Substitutions in a minibinder against a CENP-V/GFA domain protein

The target, a CENP-V/GFA domain-containing protein from Alphaproteobacteria: MPIFHAKCPCGALSLEVDGDPLHNHSCTCTRCQRASGSALSHNVWFREGDVRIVSGDYSTWFPQGESTPEVMKAFCRICGGGGFSKSGDYFPGSVVIAGGTFADPAFPAPDHVHWWNNRPHWIGLAEAIERHGEG

The starting minibinder, 79 residues long: SAKFFKEAAKEFLKEAKKMSPEEIEKFMEEYIEEIFEKMKKEEEEEGFDLEEKQLYHHPFLYFEFHIEYLAKELIKEKQ

The site includes an aromatic patch of target His23, His25, Trp45, Tyr90 and Phe91, and a more polar patch where target Cys29, Thr30, Arg31 and Asn118 join Trp115. Binder helix 3 spans both, while helix 1 meets the target loop carrying Asp89 and Tyr90. All structures and outcomes here are computed, and none has been checked by experiment.

Step 1. Following E51D, K53H and E73M, the target is predicted to be bound worse than by the starting design. Salt bridges to target Arg31 and Arg47 disappear, as does the packing of binder Lys53 against target Trp115. Aspartate may be too short to reach its partner, and methionine has no charge to offer.

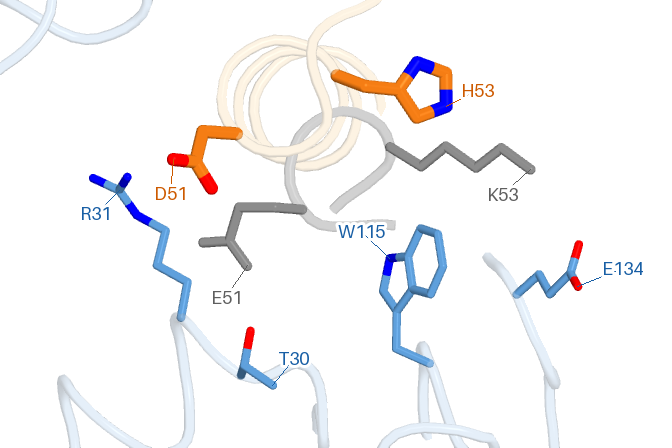
K53H and E51D near target Arg31 and Trp115, with old side chains gray, new ones orange and target residues blue. Here and below, any dashes link polar atoms that lie close in one sampled model; the discussion ignores those that don't recur across predictions.

Step 2. The binder is modified through Y62W and H66V, and its predicted affinity falls sharply. Binder Trp62 reaches new neighbors but leaves target Tyr90, and valine cannot make the histidine's hydrogen bond to that residue's backbone. Binder Phe5 and Pro59 also lose it, suggesting a disturbed fit around this loop.

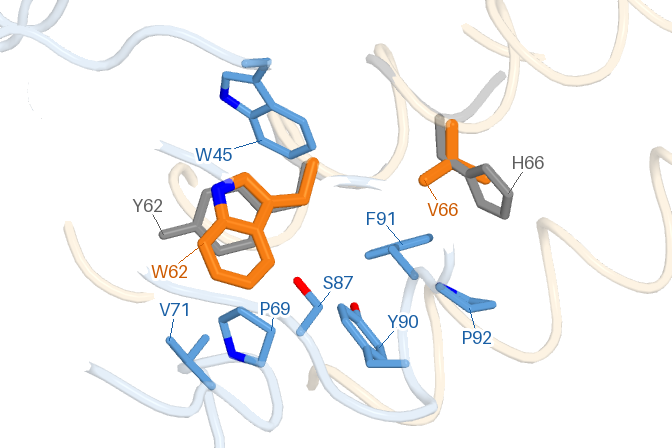
Y62W and H66V with target Trp45, Tyr90 and Phe91.

Step 3. Status of E51F, Q54R and F63Y: predicted affinity greatly diminished. Binder Gln54 fits against target Cys29 and Trp115 and hydrogen-bonds to Thr30 and Asn118, whereas arginine keeps only the Asn118 bond. Binder Phe51 gives up the salt bridge, and position 63 remains peripheral.

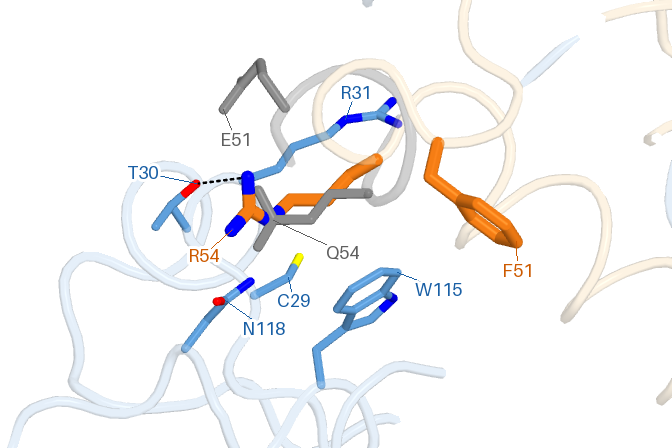
Q54R and E51F with target Thr30, Arg31, Trp115 and Asn118.

Step 4. K53F with H66L probably impairs binding, by a large computed margin. Binder Phe53 makes no lasting contact with target Trp115. Binder Leu66 keeps target Phe91 but loses Pro92 and the hydrogen bond to Tyr90. Here, more hydrophobic side chains bring no additional packing.

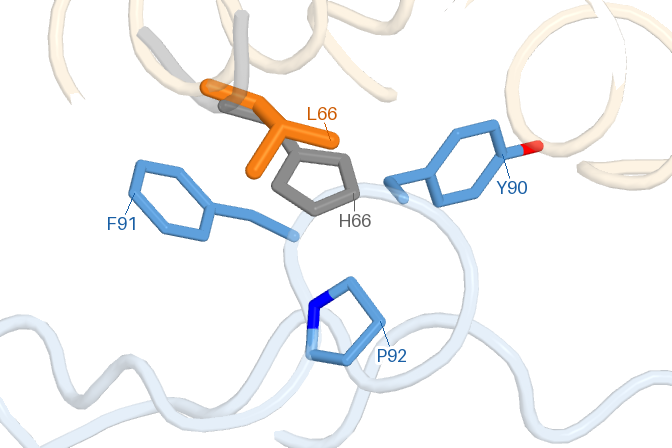
H66L beside target Tyr90, Phe91 and Pro92.

Step 5. Basically, K6H, H57Y and F63I push predicted binding far downward. The variant cannot be placed reliably on the target, so its contacts offer no explanation. The substitutions replace binder Lys6, which pairs with target Asp89, and binder His57, which hydrogen-bonds to target Trp115.

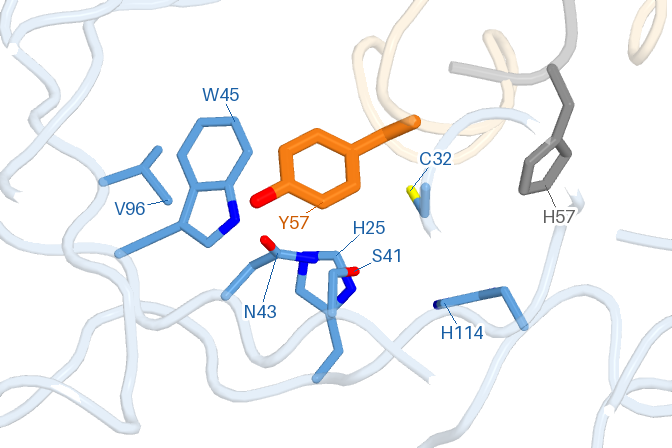
H57Y laid onto the earlier design's pose, near target His25, Trp45 and His114.

Step 6. Following E51D, K53F and F65Q, the target is expected to be bound far more weakly. Binder Gln65 gains a hydrogen bond to target His25 but loses Phe91, perhaps a poor trade among aromatic rings. The salt bridge to target Arg31 goes again, although binder Phe53 does reach target Trp115 this time.

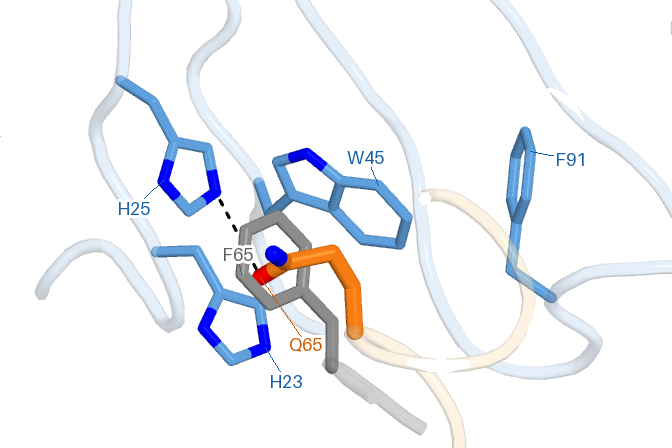
F65Q among target His23, His25, Trp45 and Phe91.

Step 7. Through K6Y and Q54I, modelled affinity falls. Binder Ile54 still lies against target Cys29 and Trp115, but its hydrocarbon side chain cannot hydrogen-bond. Binder Tyr6 trades the salt bridge with target Asp89 for contact with Tyr90, which binder Phe5, Pro59 and Tyr62 all lose.

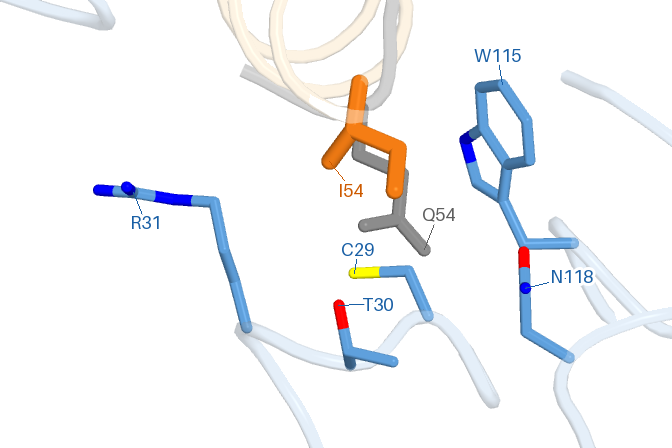
Q54I with target Cys29, Thr30, Trp115 and Asn118.

Step 8. Status of L50K, E51F and Q54S: predicted affinity diminished versus the starting design, still the best design so far. None of the new side chains holds a lasting contact. Serine is polar, but seems too short to span the gap that glutamine bridges.

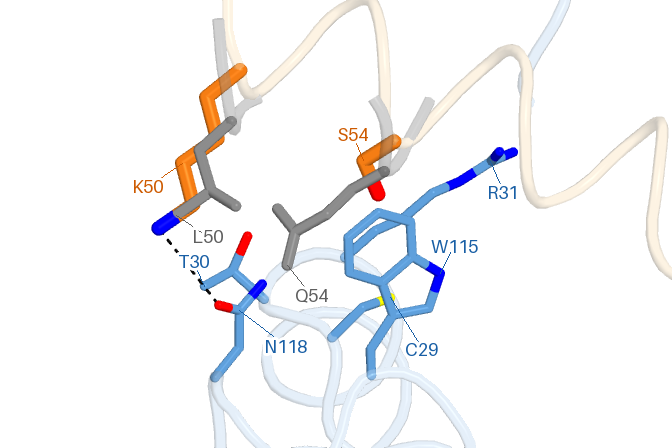
Q54S and L50K near target Thr30, Trp115 and Asn118.

Step 9. Y62A, F65L and E68Q probably improve binding, according to the prediction, and are carried forward. Binder Ala62 still touches target Trp45 and Tyr90, and binder Leu65 keeps target His23, Trp45 and Phe91. Binder Leu61 takes over the contact with target His25, while binder Gln68 leaves the interface. Smaller nonpolar side chains may let the helix settle better, though the three effects are not separated here.

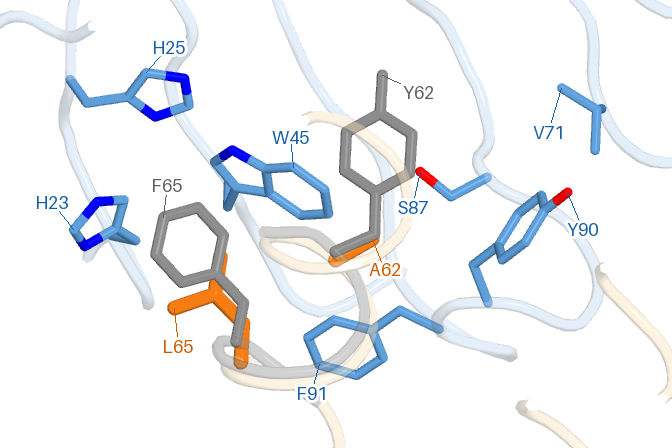
F65L and Y62A with target His23, Trp45, Tyr90 and Phe91.

Step 10. Basically, L50Q leaves predicted binding about where it is, and is not kept. Binder Leu50 rests against target Trp115 and Asn118, whereas glutamine only grazes Trp115. Binder Glu51 also loses its salt bridge, so neither interaction appears essential in this design.

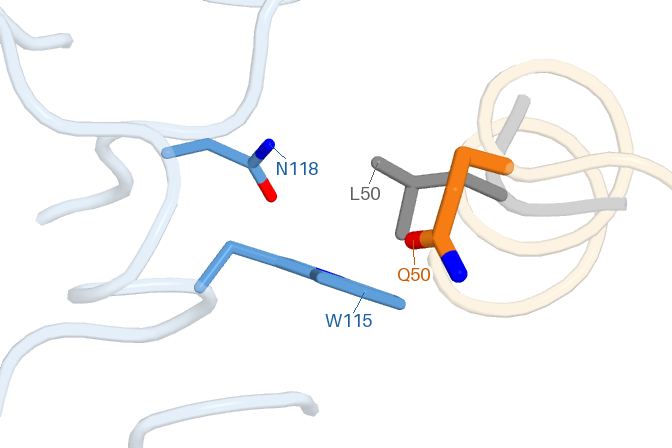
L50Q beside target Trp115 and Asn118.

Step 11. Following H57Q, L61Q and H66W, the target is predicted to be bound worse than by the best design so far. Binder Gln57 loses target His114, Gly135 and the hydrogen bond to Trp115, and binder Gln61 loses target His25. The bulky binder Trp66 finds no new partner to compensate.

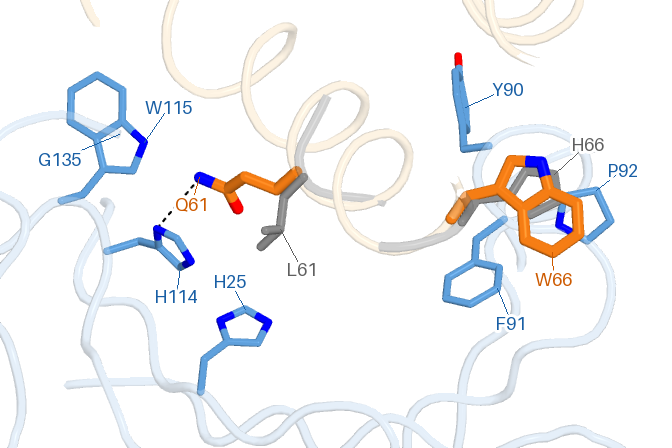
H66W and L61Q with target His25, Phe91, Pro92 and His114.

Step 12. The binder is modified through K6P and H66N, and its computed affinity rises, so both are kept. Binder Pro6 sits against target Asp89 and Tyr90 in place of a salt bridge, and binder Asn66 touches only target Phe91. The salt bridge from binder Glu51 goes too. Proline's ring may suit the tyrosine surface, but the contacts do not clearly explain the gain.

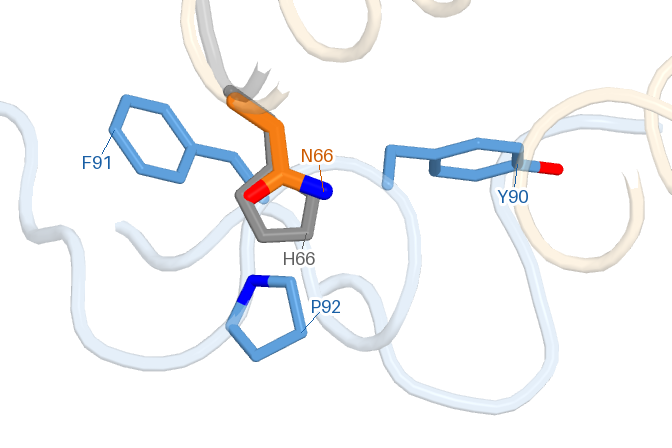
H66N beside target Tyr90, Phe91 and Pro92.

Step 13. Status of P59H: predicted affinity improved, giving a new best design so far. Both side chains contact target Tyr90, and binder Gln54 even loses its bond to the backbone of target Thr30. The gain belongs to this substitution, but its cause is unclear: histidine may meet the aromatic ring better, or removing proline may relax the helix.

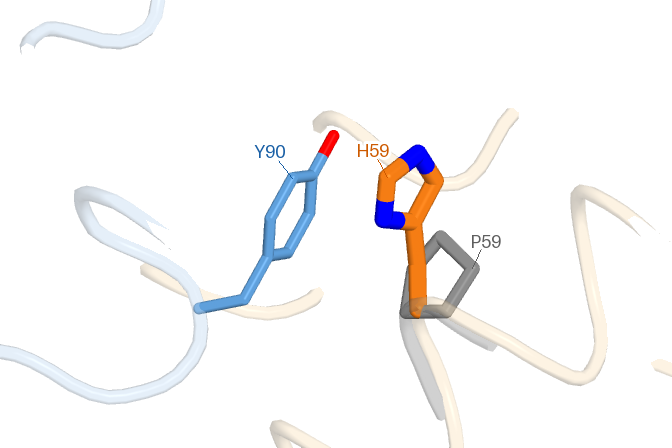
P59H beside target Tyr90.

Step 14. A62M probably impairs binding, as modelled. Methionine keeps target Trp45 and Tyr90 and adds Ser87, but binder Ala2 loses target Tyr90. The longer side chain may crowd the place where both binder helices meet this loop.

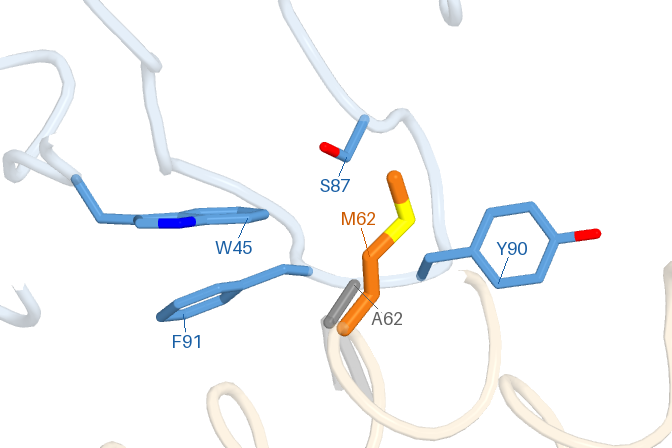
A62M with target Trp45, Ser87 and Tyr90.

Step 15. Basically, K3M, A62L and N66D push predicted binding steeply downward. Yet contacts are added: binder Met3 reaches target Thr68 and Pro69, binder Leu62 reaches target Ser87, and binder Asp66 hydrogen-bonds to the backbone of target Phe91. Binder Ala2 again loses target Tyr90. Bulk at 62, or the cost of placing a charge against aromatic rings, may outweigh the additions.

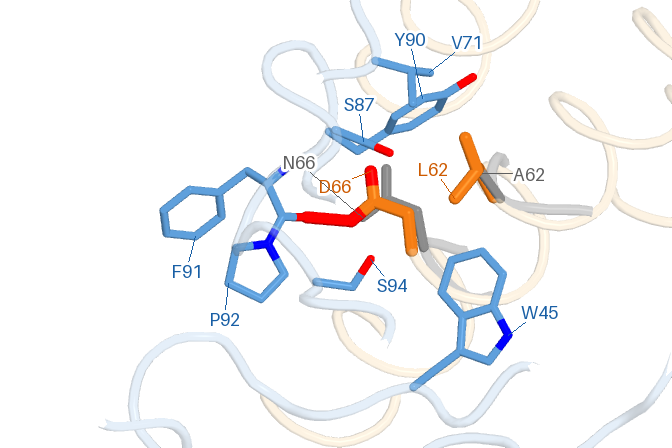
A62L and N66D with target Trp45, Ser87, Tyr90 and Phe91.

Step 16. Following A62Y, the target is expected to be bound less well. The restored tyrosine adds target Pro69 and Ser87, but binder Ala2 and Leu61 lose target Tyr90 and His25, respectively. This isolated reversal suggests that alanine contributes to the gain in step 9.

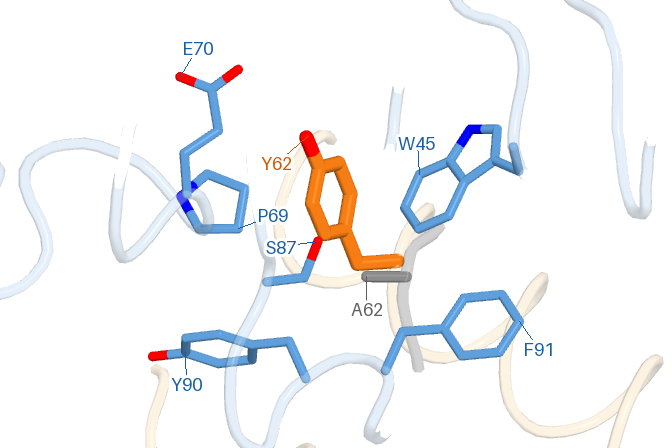
A62Y with target Trp45, Pro69, Ser87 and Tyr90.

Step 17. Through L50Q, L61I and Y69A, predicted affinity falls. Binder Ile61 shifts from target His25 to His114, binder Ala69 cannot reach target Arg47, and binder Gln54 trades its bond to target Asn118 for backbone bonds. L50Q alone is about neutral in an earlier design, which points tentatively to the other two substitutions.

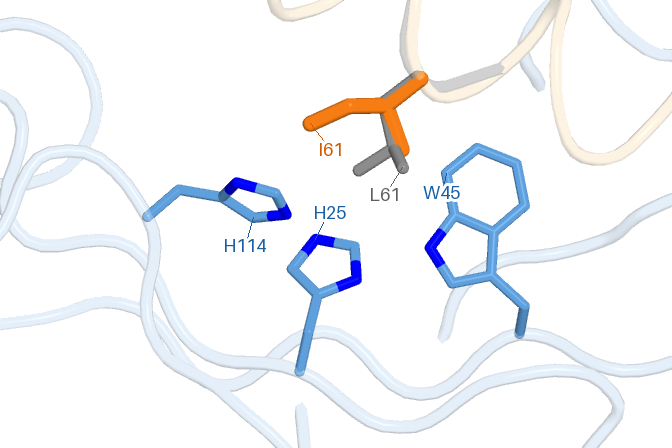
L61I with target His25, Trp45 and His114.

The best design overall comes from step 13 and carries K6P, P59H, Y62A, F65L, H66N and E68Q. It is predicted to bind far better than the start, with a confidently modelled interface.

Its sequence: SAKFFPEAAKEFLKEAKKMSPEEIEKFMEEYIEEIFEKMKKEEEEEGFDLEEKQLYHHHFLAFELNIQYLAKELIKEKQ

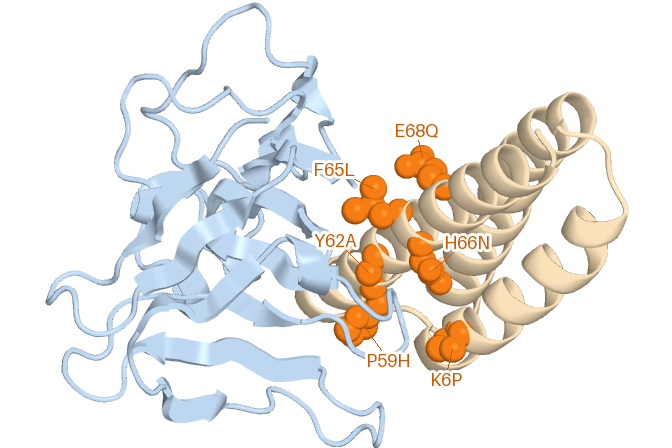
The final complex, with the target pale blue, the binder pale orange and the side chains that differ from the start as orange spheres.

On the target's aromatic patch, the predictions favor a close fit with modest side chains. The clearest preferences, each tested alone, are alanine over methionine or tyrosine at binder position 62, and histidine over proline at 59. Binder Ala2, Phe5, Pro6, His59 and Ala62 gather around target Tyr90, while binder Leu65, Asn66 and Tyr69 cover target Phe91 and binder Leu61 meets target His25. The support for proline at 6, leucine at 65 and a small, neutral polar residue at 66 comes only from combined substitutions.

On the polar patch, the predictions favor keeping binder Gln54, whose amide reaches target Thr30 and Asn118, with binder Lys53 and His57 against target Trp115. Every variant replacing one of these fares worse, though always alongside other changes. The starting salt bridges appear dispensable. The predictions argue against bulk at 62 and, less directly, against glutamine at 61 or 65, a hydrophobic or acidic residue at 66, and enlarging a side chain merely to add contacts.